User: The target is Peptidase A2A from Cyanophyceae.

Target sequence: MTYNKPHSLLRHGQNLFKINAMIGGINKGDFYRVTLLVDTGSSMTILPVKILEDLGYNLNNPQSKQTIVTGKGTTPPIPIIQIAWFNCIGQLLKNFEVMAYNIPAVLRVDGLLGMNFLISCQSVISVATAKIYCQNIIKS

Starting minibinder: NRPLVRRIQDQNLAGLAEVRKVKDPRERLRALKRAFRAAHDAVEANAGLLSKAEQEEVYDFIYEKTAEVLIE

Every structure and binding effect here is computed rather than measured.

With this binder as the template, what is the net effect of D60A on binding?

Expert: A predicted net loss. D60, on the binder's third helix, lies against the target's K94 and forms a salt bridge with it. The variant cannot be placed reliably on the target, but alanine has no charge to offer the lysine, which probably accounts for the loss. The template keeps D60.

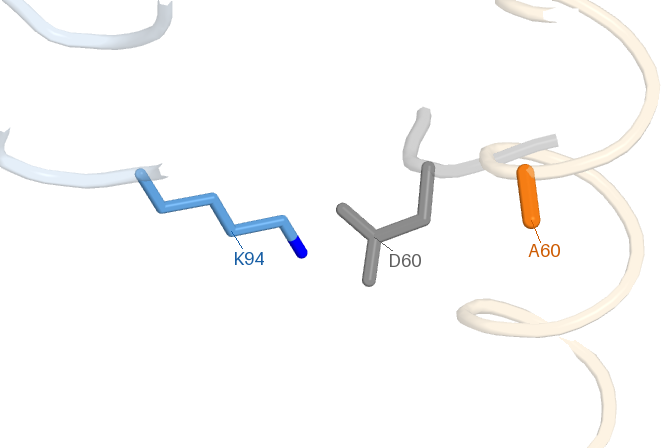
D60A beside target K94, with the old side chain in gray, the new one in orange and target residues in blue. In every panel, a dashed line is a polar contact in that particular model; some don't hold up in repeat predictions, and the text doesn't count them.

User: Does the K33A variant still hold onto the target as well as before?

Expert: No, it is predicted to hold on less well. K33, on the binder's second helix, pairs with the target's D30, hydrogen bonds to the backbone of target F31 and rests against that residue. Alanine's position is uncertain, though a methyl group could supply neither polar interaction. K33 stays.

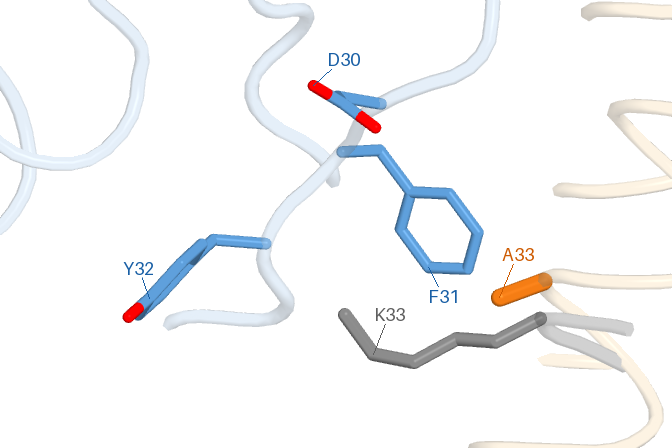
K33A with target residues D30, F31 and Y32.

User: Does the F36L variant bind less well than the template?

Expert: Yes, far less well in the prediction. From the second helix, the binder's F36 lies across the target's G29, D30, F31 and W85. No dependable arrangement emerges with leucine. It is still hydrophobic, so the size of the drop suggests that this patch needs a broad, flat ring. The swap is dropped.

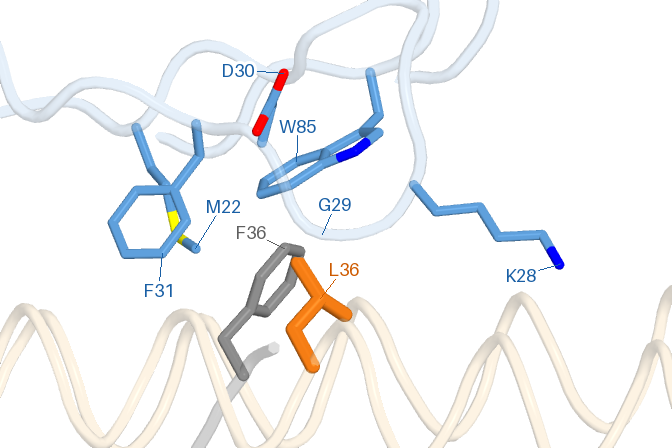
F36L among target residues G29, D30, F31 and W85.

User: Should I expect F36E together with T66Y to boost binding?

Expert: No, expect a steep decline. Glutamate puts a charge where the ring met the target's F31 and W85, while tyrosine adds bulk where T66, on the third helix, touched target M22 and F31. Either could hurt, and this trial neither separates them nor yields a trustworthy structure. Neither swap is kept.

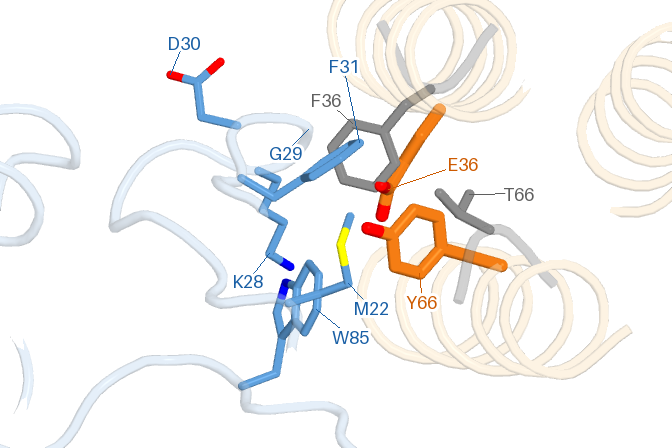
F36E and T66Y near target M22, F31 and W85.

User: Give a verdict on L32F with R37A: tighter, looser, or same binding?

Expert: Much looser, as computed. Both sit on the binder's second helix, where L32 leans on target F31 and R37 contacts target G29, hydrogen bonding to its backbone. The new contacts are unresolved. Phenylalanine may crowd F31 and alanine cannot make that bond, but their shares of the loss are unknown. The template is unchanged.

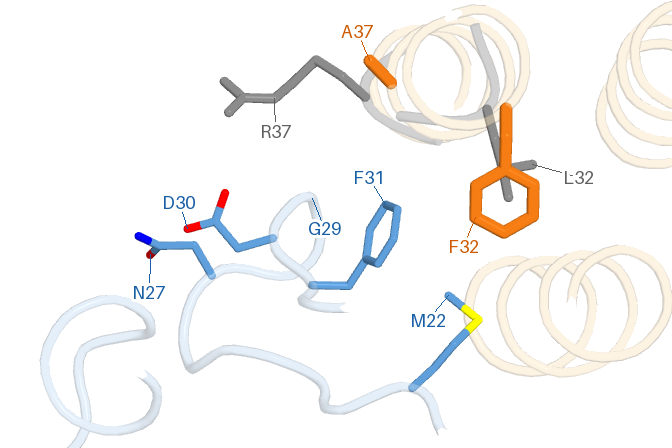
L32F and R37A beside target G29, D30 and F31.

User: What is the net effect of altering the template with L29G and A67Q?

Expert: A net loss in predicted binding. The binder's L29, on the second helix, touches target F31, and A67, on the third, touches target N87. The variant has no clear placement. Glycine removes a hydrophobic side chain and can loosen a helix, and polar glutamine may fit poorly, so either could be responsible. Both are set aside.

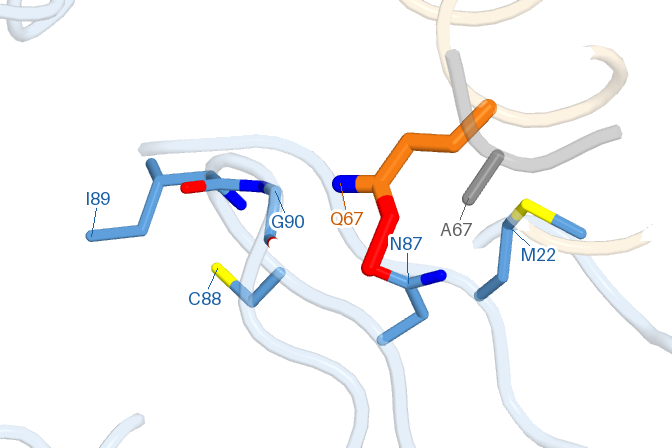
A67Q with target residues M22, N87 and I89.

User: Does D60H hold onto the target as well as the template does?

Expert: No, its modelled hold is weaker. Where the histidine would sit is unclear, but it is mostly uncharged at neutral pH and a poor partner for target K94. Alanine falls short here too, which points to the salt bridge as the reason to keep D60.

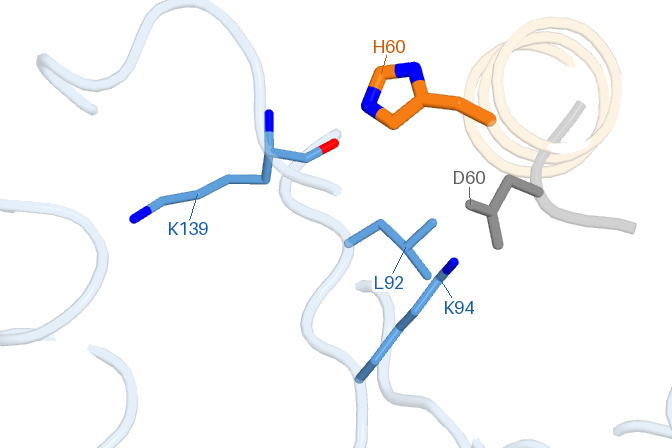
D60H near target L92, K94 and K139.

User: Does Y63D bind less well than the template?

Expert: Yes, it is predicted to bind less well. Y63, on the binder's third helix, rests on the target's W85 and L92. There is no reliable structure for the variant, but a short, charged aspartate seems ill suited to covering those hydrophobic side chains. The swap is not carried forward.

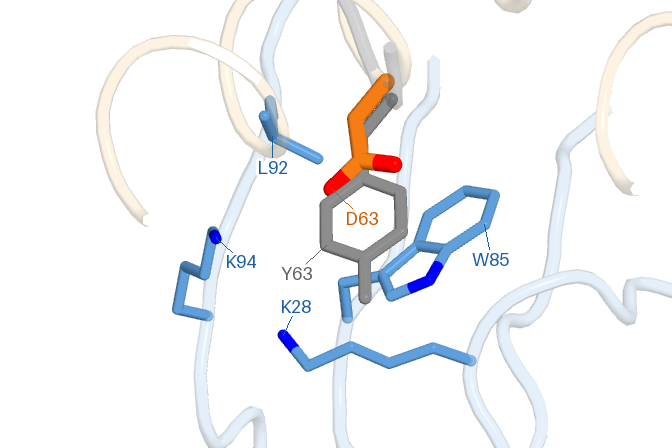
Y63D among target K28, W85, L92 and K94.

User: Should I expect a boost from F36R?

Expert: No, expect a large decline. Arginine is big, but it trades the rigid ring against target F31 and W85 for a flexible chain with a charged tip. Its contacts cannot be assigned with confidence, yet the result suggests that bulk alone does not satisfy this site. F36 remains.

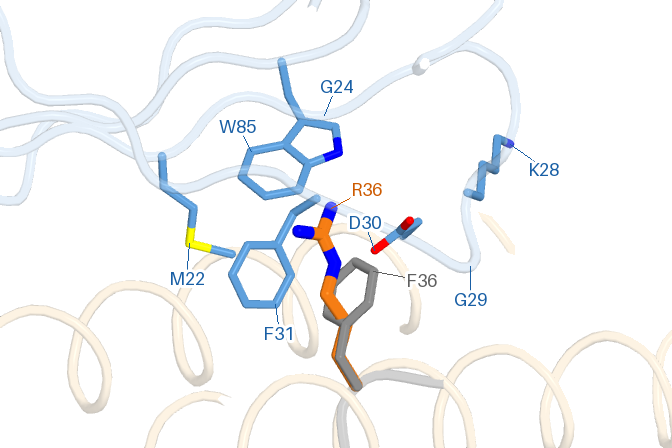
F36R laid onto the template's pose, near target G29, F31 and W85.

User: What is the verdict on H40Y: tighter, looser, or the same?

Expert: About the same, by prediction. H40, on the second helix, lies against the target's loop residues K28 and G29, and tyrosine does likewise. Elsewhere, the binder's D60 loses its close packing with target K94, though not the salt bridge. One ring apparently serves as well as the other, and the template stays as it is.

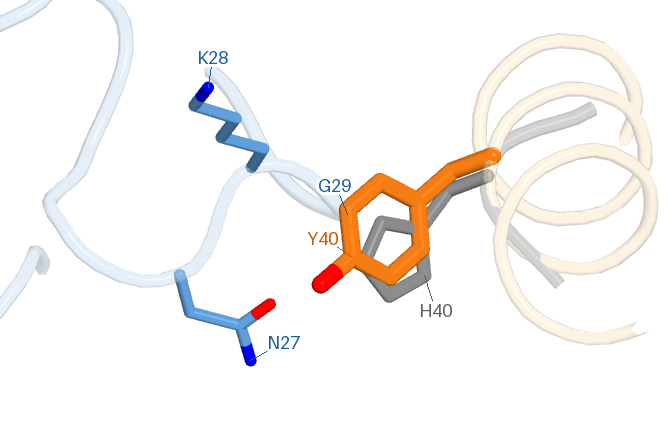
H40Y beside target N27, K28 and G29.

User: What is the net effect of making both L32I and Y63F?

Expert: A computed net loss. Isoleucine moves the branch point of the side chain that meets target F31, and phenylalanine removes the hydroxyl from the ring over target W85 and L92. Both swaps look mild, and without a credible pose the contacts do not explain the drop. Neither is adopted.

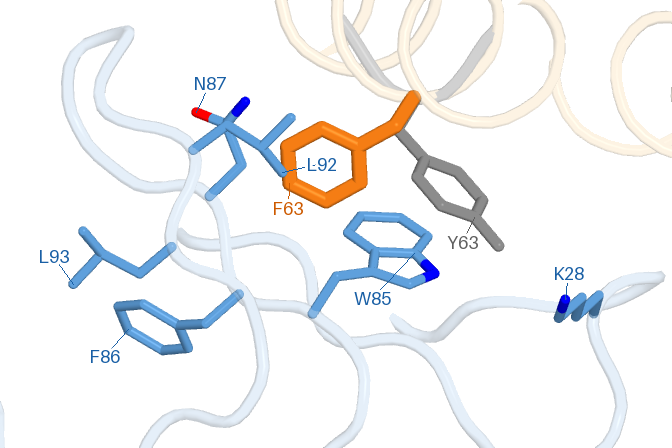
Y63F laid onto the template's pose, near target W85, N87 and L92.

User: Does the Y63R variant still hold on as well as before?

Expert: Yes, and it is predicted to hold even better. Arginine keeps the contacts with target W85 and L92, despite bringing its positive charge near target K94. The binder's R37 gives up its backbone hydrogen bond to target G29 and gains a salt bridge with target D30, while D60 now touches target L92.

Arginine can lie favorably against a tryptophan ring, so the gain may come from that pairing, the neighboring adjustments or both. This variant becomes the template.

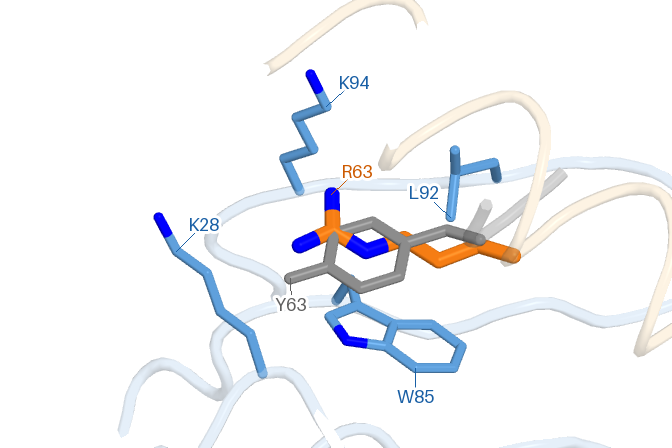
Y63R with target residues K28, W85, L92 and K94.

User: Does A67F bind less well than this new template?

Expert: No, its predicted binding is far better. Alanine touches only the target's N87, whereas phenylalanine reaches M22, N87 and C88 in the target's strands and I89 and G90 in the adjoining loop. The binder's L29 also gains a contact with target R33. The ring probably covers surface that alanine leaves exposed. F67 joins R63 in the template.

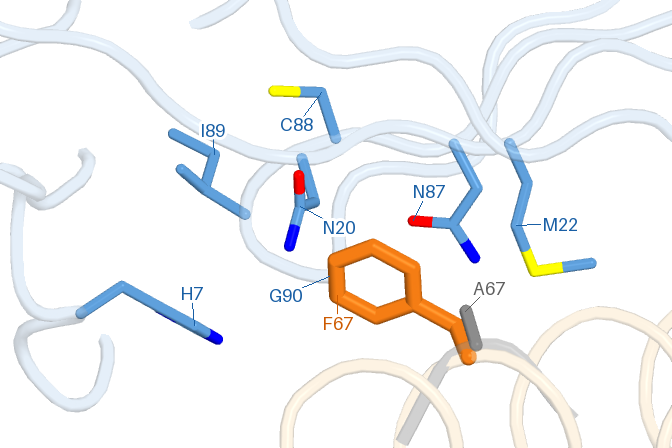
A67F among target M22, N87, C88, I89 and G90.

User: Should I expect F36I to boost binding?

Expert: No, expect a sharp decline. Isoleucine still meets the target's G29, F31 and W85 but misses D30. The binder's T66 also leaves target F31, and R63 is no longer close to target K94. As with leucine, a branched side chain seems unable to replace a flat ring between aromatic neighbors, even when it touches them. The template keeps F36.

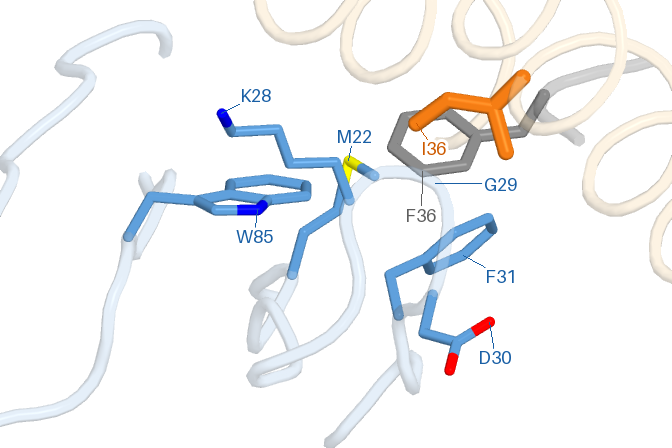
F36I near target G29, D30, F31 and W85.

User: Give a verdict on I71V: tighter, looser, or same binding?

Expert: Much the same, as modelled. I71, at the end of the third helix, contacts target I89 in the starting design, but in the current template it only grazes target H7. So does valine, which suggests that the missing carbon contributes little. I71 is retained.

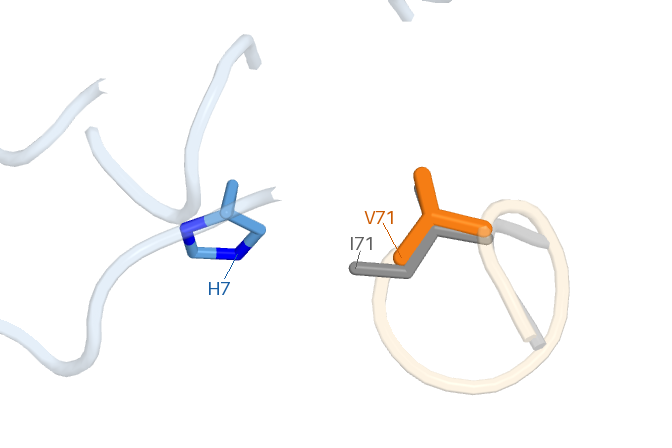
I71V beside target H7.

User: And what is the net effect of I71F?

Expert: A net loss is predicted. In place of the glancing contact with H7, phenylalanine presses against the target's N20, A21, M22 and R33, while the binder's L29 loses its contact with target R33. The ring may disturb the existing fit, though the contacts alone do not settle why touching more of the target fares worse. The swap is dropped.

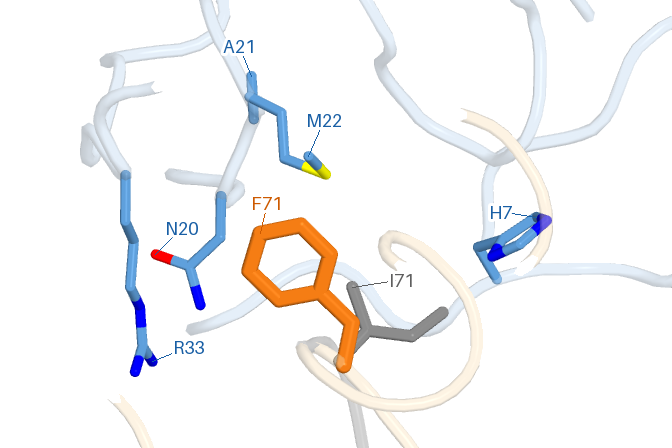
I71F with target residues H7, N20, A21, M22 and R33.

User: Does R63L hold onto the target as well as the template?

Expert: No, it is computed to hold on less well. Leucine still covers target W85 and L92, and it removes the positive charge near target K94. However, the binder's K33 loses its hydrogen bond to the backbone of target F31, F36 parts from target D30, and D60 from target L92. Arginine's length and polar tip may help seat the binder in a way that hydrophobic contact alone does not. R63 stays.

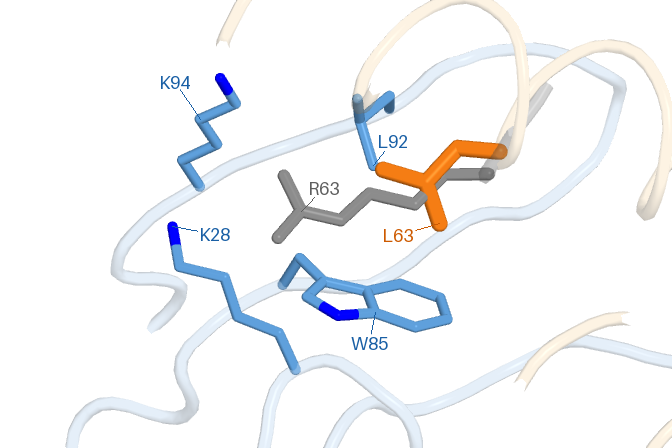
R63L among target K28, W85, L92 and K94.

User: Does the variant with H40A and T66S bind less well than the template?

Expert: No, it is predicted to bind better. In the template, H40 rests on target K28 and G29 and hydrogen bonds to the K28 backbone, whereas alanine just brushes them. Serine at 66 keeps threonine's contact with target M22 but not with F31. The binder's F36 also loses target D30, and R63 comes near the positive charge of target K28.

These contacts do not explain the gain. Smaller side chains might let the helices settle more comfortably, but neither swap is tested alone. Both enter the template.

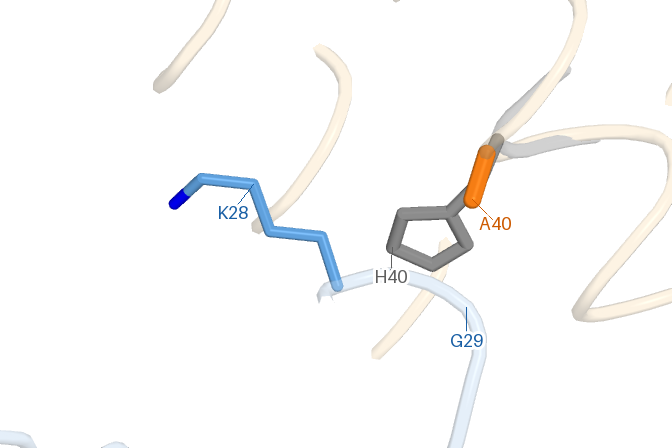
H40A beside target K28 and G29.

User: Which design comes out best overall?

Expert: The one carrying H40A, Y63R, T66S and A67F, which is predicted to bind far better than the start and has a confidently modelled interface.

Its sequence: NRPLVRRIQDQNLAGLAEVRKVKDPRERLRALKRAFRAAADAVEANAGLLSKAEQEEVYDFIREKSFEVLIE

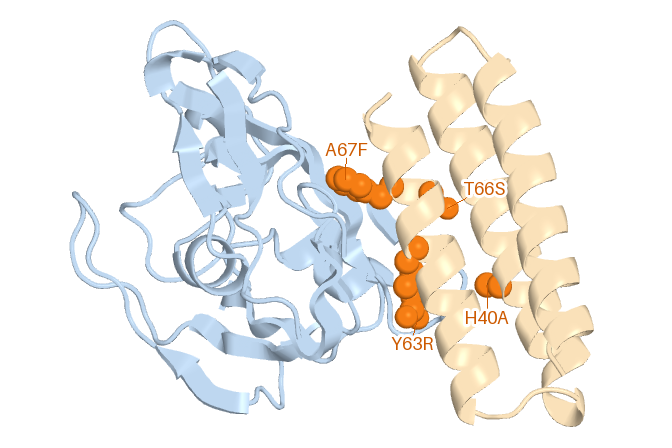
The whole final complex, with the target in pale blue, the binder in pale orange and the side chains that differ from the start as orange spheres.

User: What does this target want from a binder?

Expert: The predictions favor two aromatic anchors: F36 against the target's G29, F31 and W85, and F67 across target M22 and N87 through G90. Between them, binder position 63 does best with arginine over target W85 and L92. The binder's L29, L32 and L70 add hydrophobic contact around target F31, R33 and M22, though none is tested alone.

Among polar residues, they favor aspartate at 60 facing target K94, which binder E56 also pairs with in the final model, and lysine at 33 reaching the backbone of target F31. The binder's R37 supplies a salt bridge to target D30. Small side chains at 40 and 66 are favored as a pair, and either isoleucine or valine serves at 71.

Above all, the predictions argue against aliphatic or charged replacements for F36. They also disfavor removing the charge at 33 or 60, placing aspartate or leucine at 63, and adding a bulky ring at 71.